# An antibody interface on a clostridial Dabb family protein

An arginine on a loop of the target, a Dabb family protein from Clostridia, meets the heavy chain of the starting antibody Fv. The site continues across helical valines and alanines to a histidine and loop prolines beside the light chain.

Target sequence: MVKHIILWKLKEEYNTDEVKNGIKEGLEGLMGNIPGLLEISVQTEKLESSTADVMLYSVFEDEAALRGYAVHPSHVEVANSKVRPFTESRYCMDFSE

Starting design: VH: DVQLQESGPGLVKPSQSLSLTCSVTGYSDTDEYFESWIRQFPGNKLEWMGYIWDDGYIDFNPSLKSRFSITRDTSKNQFFLKLNSVTTEDTATYYCTRFELGNVIKEFWGQGTSVTVSS VL: DIQLTQTTSSLSASLGDRVTISCRASQDIYKYLNWYQQKPDGTVKLLIYYTSYLLSGVPSRFTASGSGRDYSLAISNLEQEDIATYFCQQIYSTPYTFGGGTKLEIK

Modelled complex:
């Protein structure tokens, strides 16, 4: 199994509950539509010690499924409409277990 | 939009290494993409050779893995093919490509460069 | 490796016709299939990605569908500019293999 974890920092003017909820609903809504996607959740609530604003946690059957997700039109639409316009920085950690 | 151009030798002797450069110019509205080498043999068969993603992830056609490498120089907007120990079976037209995951999906191909492996 | 078979290697049709090009995979590829056009001068472009999504600038007379192992590209109202060879490619699993191509000629 492959895990795909992303931490985002939002642009200051877009660090709102509306934007965070859009990211969460858009990405979690991909469940069942992406071959090999096993789990997906977006954390938008954080403690004051957090330096990031939003976290994606996702699990894929294998690395082929993760790469397929990247090019899947449903994911591309969510990424371009709900994520990219509002994010300042992105840290990604992919690993297998 | 971006434009891709292959460059390198058109003639290589058997047992030598083939090196090709793809120069990427123009405008891209995304930092999410992958770049590939694809070759077309006499008789029109296409073969995917390998790719490199924006994050540096690489994969190759297993039939070529020991001989083929793909690398990138982001400061020059170029990526490269190296194919070791060539034979006449490597005679083909070589294309570089770029697949972009921007606002809309786009893929760009170079014009192709003909490579002949002959003594 | 996943093999793609385009059983029709060449196809002859008249201007204004509708043609269909088939591609069959050796296993389920879960709609991860692209269609390419290669003009006689060697120019290649992606027409359709992920079974049915038209790339920007591709005429709407190109359509495609499929699932599982069986996929097709349809071209309506054939025009002279559609003279080309059409290839399918799977992008489910590396190596991203291609079909053998279907050459379209206007008679």
């Amino acid at each position: 199994m492959v895990k795909h974890i992303i931490l985002w920092k939002l642009k200051e003017e877009y660090n709102t509950d509306e934007v965070k909820n859009g990211i969460k609903e858009g990405l979690e809504g991909l469940m069942g539509n992406i071959p090999g996607l096993l789990e997906i959740s977006v954390q938008t609530e954080k403690l004051e010690s957090s330096t990031a604003d939003v976290m994606l946690y996702s699990v894929f059957e294998d690395e082929a499924a993760l790469r397929g997700y990247a090019v899947h039109p449903s994911h591309v639409e969510v990424a371009n409409s709900k994520v990219r316009p509002f994010t300042e920085s992105r840290y990604c950690m992919d690993f297998s277990e | 939009d971006v434009q891709l151009q292959e460059s390198g030798p058109g003639l290589v002797k058997p047992s030598q290494s083939l090196s090709l450069t793809c120069s990427v110019t123009g405008y891209s509205d995304t930092d999410e993409y992958f770049e590939s080498w694809i070759r077309q043999f006499p008789g029109n068969k296409l073969e995917w050779m390998g790719y490199i993603w924006d994050d540096g992830y690489i994969d190759f056609n297993p039939s070529l893995k020991s001989r083929f490498s793909i690398t990138r120089d982001t400061s020059k907007n170029q990526f490269f093919l190296k194919l070791n120990s060539v034979t006449t079976e490597d005679t083909a037209t070589y294309y570089c490509t770029r697949f972009e995951l921007g606002n809309v999906i786009k893929e760009f191909w170079g014009q192709g460069t003909s490579v002949t492996v002959s003594s | 490796d996943i093999q793609l078979t385009q059983t029709t290697s060449s196809l002859s049709a008249s201007l204004g016709d509708r043609v269909t090009i088939s591609c069959r995979a050796s296993q389920d590829i879960y709609k991860y299939l692209n269609w390419y056009q290669q003009k006689p001068d060697g120019t290649v472009k992606l027409l359709i990605y992920y079974t049915s999504y038209l790339l920007s600038g591709v005429p709407s007379r190109f359509t495609a569908s499929g699932s599982g192992r069986d996929y097709s590209l349809a071209i309506s109202n054939l025009e002279q500019e559609d003279i080309a060879t059409y290839f399918c490619q799977q992008i489910y699993s590396t190596p991203y293999t291609f079909g053998g191509g279907t050459k379209l000629e206007i008679k």

All structures and binding changes here are computed predictions, not measurements. Numbering runs sequentially along each chain, without an antibody numbering scheme. Antibody residues are labelled heavy-chain or light-chain, and all others belong to the target. Each trial is compared with the working design, the best variant up to that point.

## The central loops and the edges of the site

Q: In the model, is heavy-chain Leu101Asn/light-chain Tyr92His an upgrade or a downgrade for binding?

A: A predicted downgrade, so the starting design stays. Heavy-chain Leu101 in CDR-H3 rests against Val71, while light-chain Tyr92 in CDR-L3 only grazes Ala64. The variant cannot be placed reliably on the target, so its contacts are unknown. A polar amide may suit the valine less well than leucine does, but either substitution could be responsible.

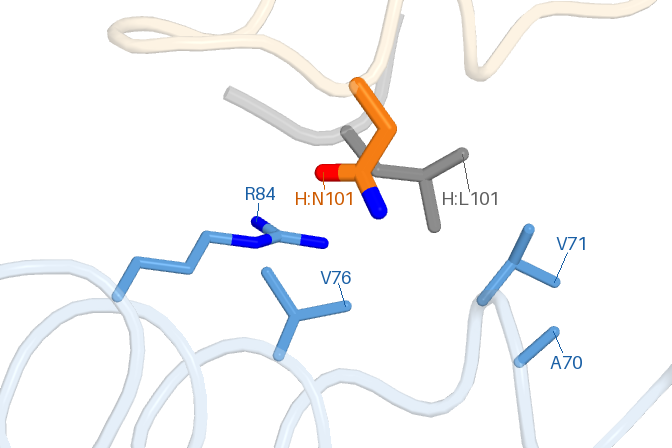
Heavy-chain Leu101Asn is shown with the old side chain gray, the new one orange, and target Ala70, Val71, Val76 and Arg84 blue. Only one of the repeated predictions is pictured each time, with dashes for its possible hydrogen bonds; the discussion ignores those that don't recur across predictions.

Q: What happens to predicted binding with heavy-chain Thr30Lys/Tyr51Gly?

A: It stays about level, and the pair is dropped. In CDR-H1, lysine loses threonine's hydrogen bond to Arg84. In CDR-H2, glycine removes a glancing contact with Arg67. The salt bridge from heavy-chain Asp55 to Arg67 also goes, along with packing on Ala70 and Glu63, while light-chain Tyr32 gains Val71. These contacts may matter little, or the gain may offset the losses.

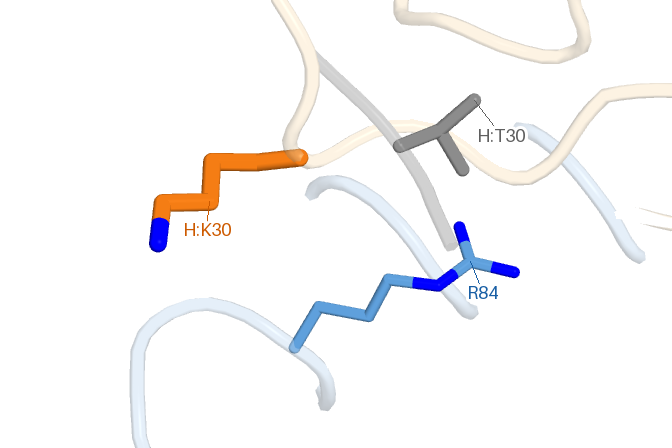
Heavy-chain Thr30Lys is shown beside target Arg84.

Q: Would light-chain Tyr30Asn be expected to bind more weakly or more strongly?

A: Probably neither; the predictions are roughly equal, and tyrosine stays. Both side chains at this CDR-L1 position lie against Pro35, which suggests that the contact does not need an aromatic ring.

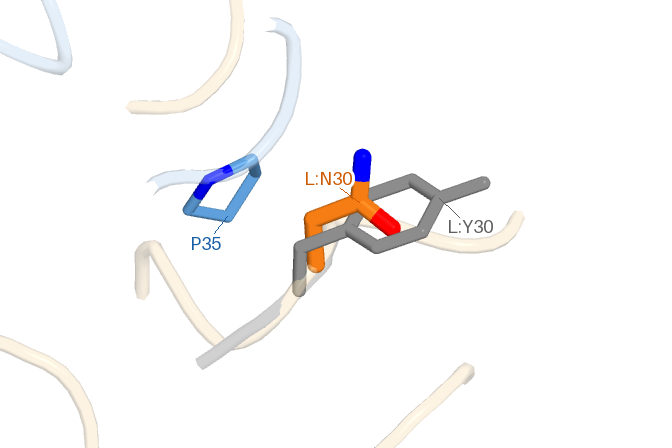
Light-chain Tyr30Asn is shown beside target Pro35.

Q: Does heavy-chain Thr30Asp raise predicted binding?

A: It doesn't; the prediction is flat, and threonine stays. Aspartate might seem a natural partner for Arg84, but it loses threonine's hydrogen bond and finds no lasting contact. Meanwhile, the backbone hydrogen bond of heavy-chain Gly102 moves from Asn80 to Arg84, and heavy-chain Asn103 takes over at Asn80. A complementary charge presumably needs the right reach and direction to help.

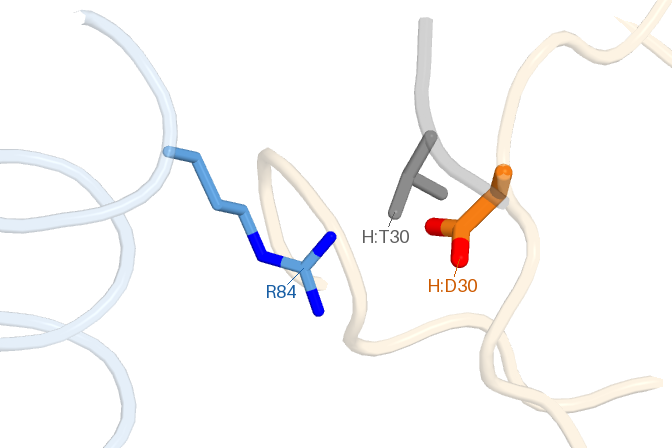
Heavy-chain Thr30Asp is shown with target Arg84.

## The light chain at the prolines

Q: Is light-chain Tyr53Gln a predicted upgrade or downgrade?

A: Neither; it is modelled as a sideways move and is not kept. Glutamine at this CDR-L2 position sits against Pro73 as tyrosine does, so the ring appears replaceable here too.

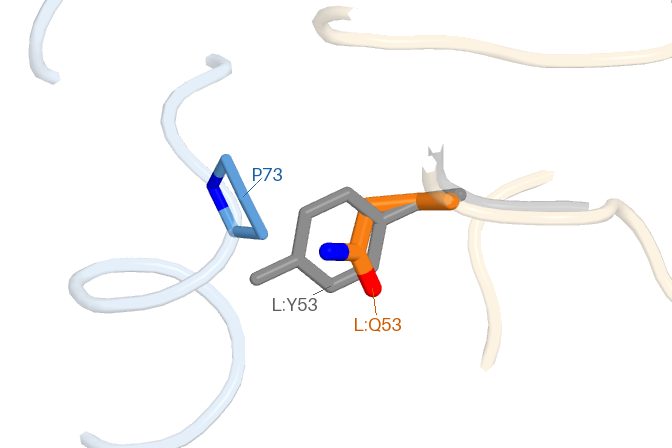
Light-chain Tyr53Gln is shown beside target Pro73.

Q: Suppose light-chain Tyr30Arg/Tyr53Met is introduced. What happens to binding?

A: Predicted binding increases, and both substitutions enter the working design. Arginine keeps the Pro35 contact and adds a salt bridge to Glu61, while methionine preserves the packing on Pro73. Elsewhere, light-chain Tyr49 gains Val71 and heavy-chain Tyr57 leaves Glu63. Arginine's hydrocarbon stem and charged tip plausibly suit a proline near an acid, and methionine offers a flexible nonpolar surface. The trial does not separate their contributions.

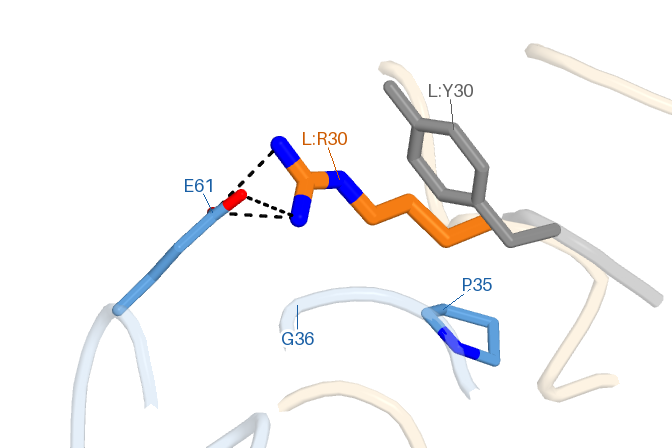
Light-chain Tyr30Arg is shown with target Pro35, Gly36 and Glu61.

Q: Would heavy-chain Gly102Ala/light-chain Arg30Leu bind more weakly than the working design, or more strongly?

A: More weakly, the model predicts, so the pair is set aside. Leucine still touches Pro35 but cannot form the salt bridge to Glu61. Alanine in CDR-H3 retains the backbone hydrogen bond to Asn80, and heavy-chain Tyr57 regains Glu63. The cost could come from the missing charge, from alanine restricting the loop, or from both.

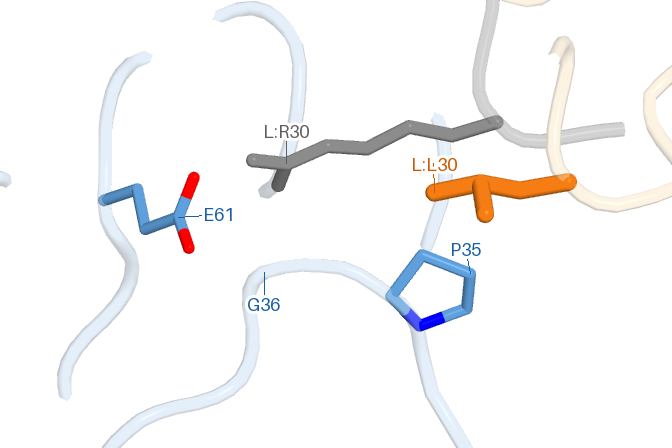
Light-chain Arg30Leu is shown with target Pro35, Gly36 and Glu61.

## In and behind the central patch

Q: Does heavy-chain Phe34Leu raise predicted binding?

A: It doesn't; it lowers it sharply, and phenylalanine stays. This CDR-H1 residue only brushes Val71, yet with leucine the model finds no dependable arrangement of the complex. So faint a contact does not explain the drop. The ring may support neighboring loops in this particular design.

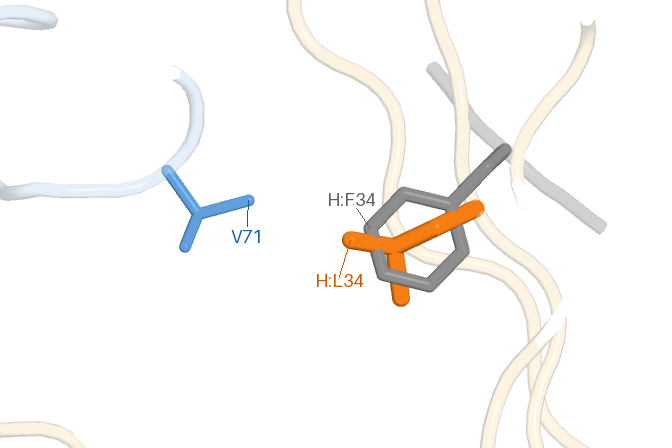
Heavy-chain Phe34Leu is shown near target Val71.

Q: For binding, is heavy-chain Phe99Leu an upgrade or a downgrade?

A: A large predicted upgrade, and it is carried forward. Neither side chain at this CDR-H3 position makes a persistent contact with the target. Around it, heavy-chain Leu101 gains packing on Val76 and loses a backbone hydrogen bond to Arg84, while light-chain Tyr32 replaces light-chain Tyr49 in packing against Val71. The effect seems indirect: a smaller residue may let the loops settle more closely over the valines.

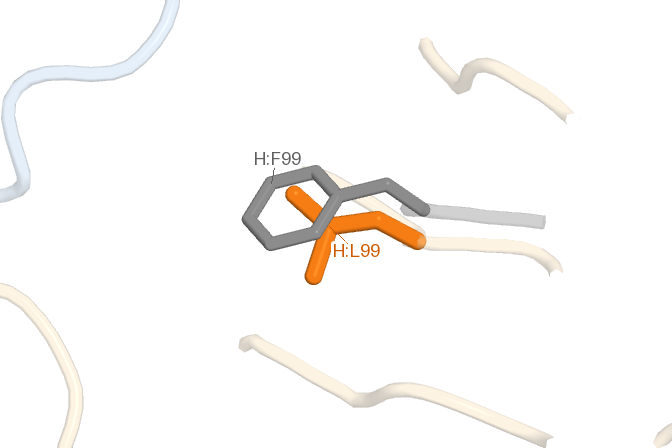
Heavy-chain Phe99Leu is shown with no target residue close enough to draw.

Q: What happens to predicted binding if light-chain Tyr50Phe is introduced?

A: It stays put, and tyrosine is retained. The CDR-L2 ring still covers His72 and Pro73, but removing the hydroxyl ends its hydrogen bond to His72. Heavy-chain Ile105 also loses Pro73, and light-chain Arg30 loses its salt bridge to Glu61. Ring packing may therefore matter more here than the hydrogen bond.

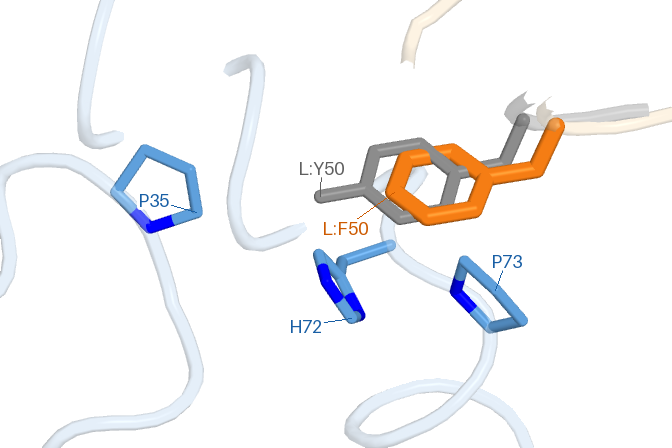
Light-chain Tyr50Phe is shown with target Pro35, His72 and Pro73.

Q: Would light-chain Ile29Val make binding weaker or stronger?

A: Probably neither; computed binding is about equal, and isoleucine stays. Neither residue at this CDR-L1 position holds a contact with the target, and the loop apparently tolerates a side chain one carbon smaller.

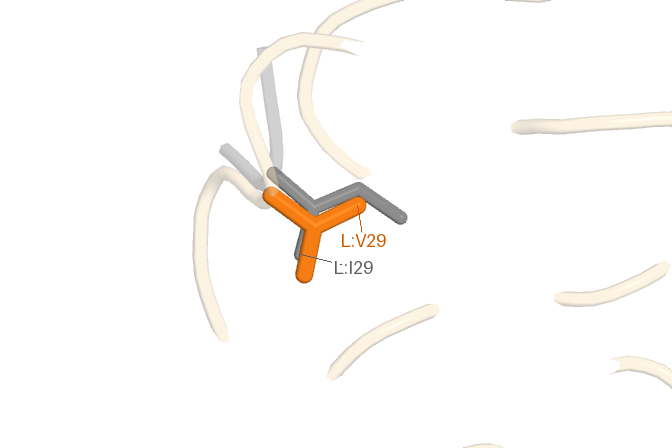
Light-chain Ile29Val is shown with no target residue near enough to appear.

## The helical face and its charged flanks

Q: Does heavy-chain Glu32Tyr raise predicted binding?

A: It does, and it joins the working design. Glutamate in CDR-H1 lies against Arg84 and forms a salt bridge with it. Tyrosine gives up that charge but packs against Val76, Ala79 and Arg84, and hydrogen-bonds to His75 and the backbone of Ala70. A ring with a polar tip seems well matched to this mixed surface.

Other residues also engage the arginines. Heavy-chain Asp31 gains a backbone hydrogen bond to Arg84, and heavy-chain Asp54 and Asp55 form salt bridges to Arg84 and Arg90, respectively. Heavy-chain Ile105 loses its contact with Pro73.

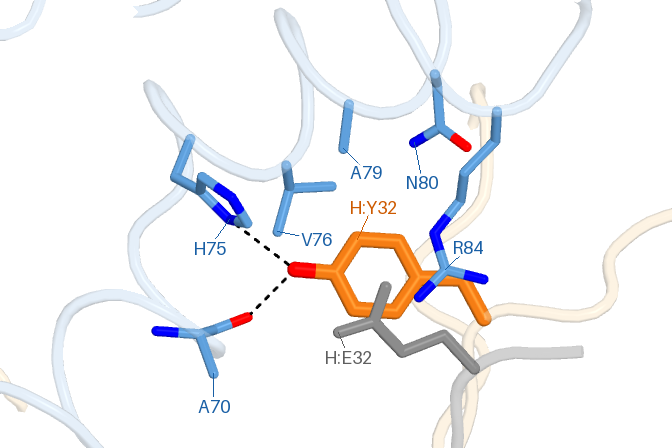
Heavy-chain Glu32Tyr is shown among target Ala70, His75, Val76, Ala79, Asn80 and Arg84.

Q: Is light-chain Arg30Lys an upgrade or a downgrade for binding?

A: Neither; the prediction hardly moves, and arginine stays. Lysine keeps the positive charge and the Pro35 contact, but not the salt bridge to Glu61. That bridge therefore looks dispensable in this design, although a nearby positive charge may still help.

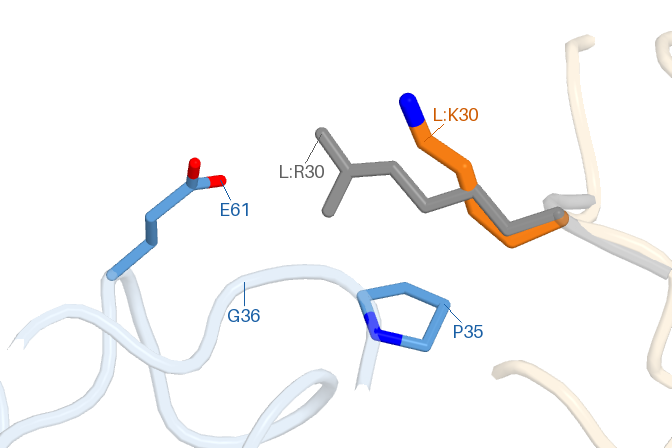
Light-chain Arg30Lys is shown with target Pro35, Gly36 and Glu61.

Q: With heavy-chain Tyr32Phe/Gly102Tyr, what happens to binding?

A: Predicted binding decreases, and neither substitution is kept. Phenylalanine preserves the packing on Val76, Ala79 and Arg84 but loses the hydrogen bonds to Ala70 and His75. In CDR-H3, tyrosine leans on Asn80 in place of glycine's backbone hydrogen bond. Lost polar contacts are a plausible cause, as is added bulk in the loop, and neither substitution can be blamed alone.

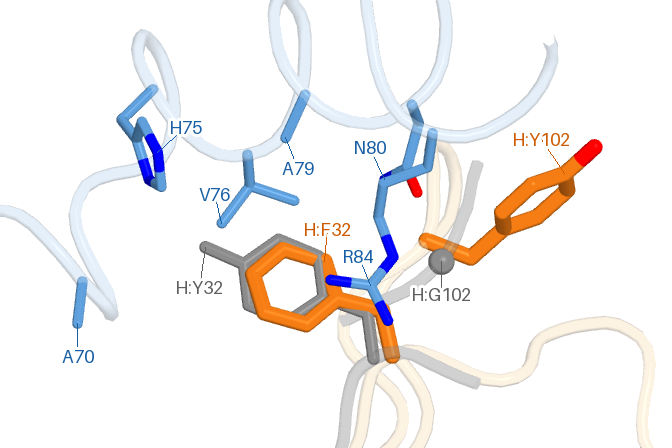
Heavy-chain Tyr32Phe/Gly102Tyr is shown with target Ala70, His75, Val76, Ala79, Asn80 and Arg84.

Q: Would heavy-chain Phe34Leu/light-chain Ile91Leu bind more weakly or more strongly?

A: Probably neither; predicted binding is roughly equal, and the working design stands. Heavy-chain position 34 skims Val71 with either side chain. In CDR-L3, isoleucine's packing on Val71 fades to a light touch with leucine, while heavy-chain Leu101 gains contact there. Heavy-chain Phe34Leu is very costly in the earlier trial, so its effect appears to depend on context. The accompanying substitution, or those adopted in between, may compensate.

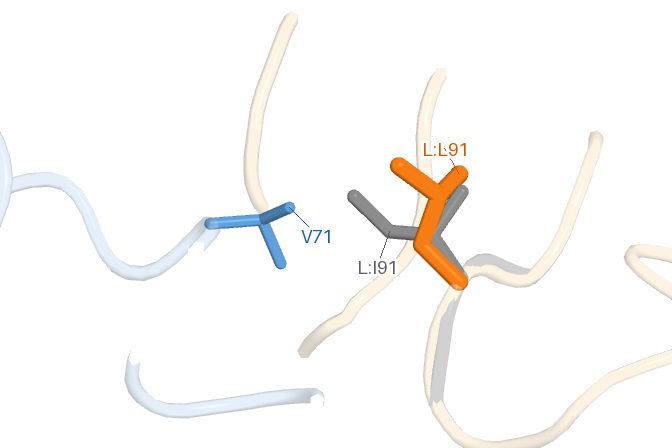
Light-chain Ile91Leu is shown beside target Val71.

## The whole interface

The best design overall carries heavy-chain Glu32Tyr/Phe99Leu and light-chain Tyr30Arg/Tyr53Met. It is predicted to bind far better than the start, and its interface is modelled with confidence.

Final design: VH: DVQLQESGPGLVKPSQSLSLTCSVTGYSDTDYYFESWIRQFPGNKLEWMGYIWDDGYIDFNPSLKSRFSITRDTSKNQFFLKLNSVTTEDTATYYCTRLELGNVIKEFWGQGTSVTVSS VL: DIQLTQTTSSLSASLGDRVTISCRASQDIRKYLNWYQQKPDGTVKLLIYYTSMLLSGVPSRFTASGSGRDYSLAISNLEQEDIATYFCQQIYSTPYTFGGGTKLEIK

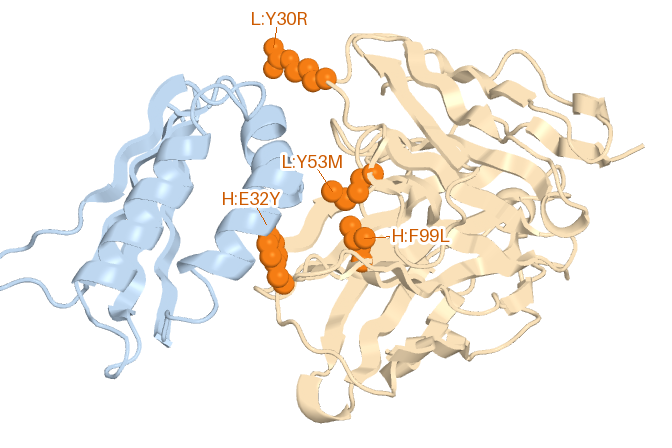
The final complex is shown with the target pale blue, the antibody pale orange, and side chains that differ from the start as orange spheres.

On the heavy chain, the predictions favor tyrosine at position 32, combining packing with hydrogen bonds, and leucine over phenylalanine at position 99, behind the contact surface. Heavy-chain Leu101 and Gly102 cover Val76 and offer backbone hydrogen bonds to Asn80. Aromatic heavy-chain Trp53 and Tyr57 lie along Arg67, Ala70 and Val71, while acidic heavy-chain Asp31, Asp54 and Asp55 meet Arg84 and Arg90.

On the light chain, they favor a long, positive side chain at position 30, together with methionine at 53. The rings of light-chain Tyr32, Tyr49 and Tyr50 surround the stretch from Val71 to Pro73, with phenylalanine serving about as well at light-chain position 50.

The predictions argue against the tested pairs that make heavy-chain Leu101 polar or enlarge heavy-chain Gly102, although those substitutions are never isolated. They also counsel caution in removing the hydroxyl of heavy-chain Tyr32, the charge of light-chain Arg30 or the ring of heavy-chain Phe34.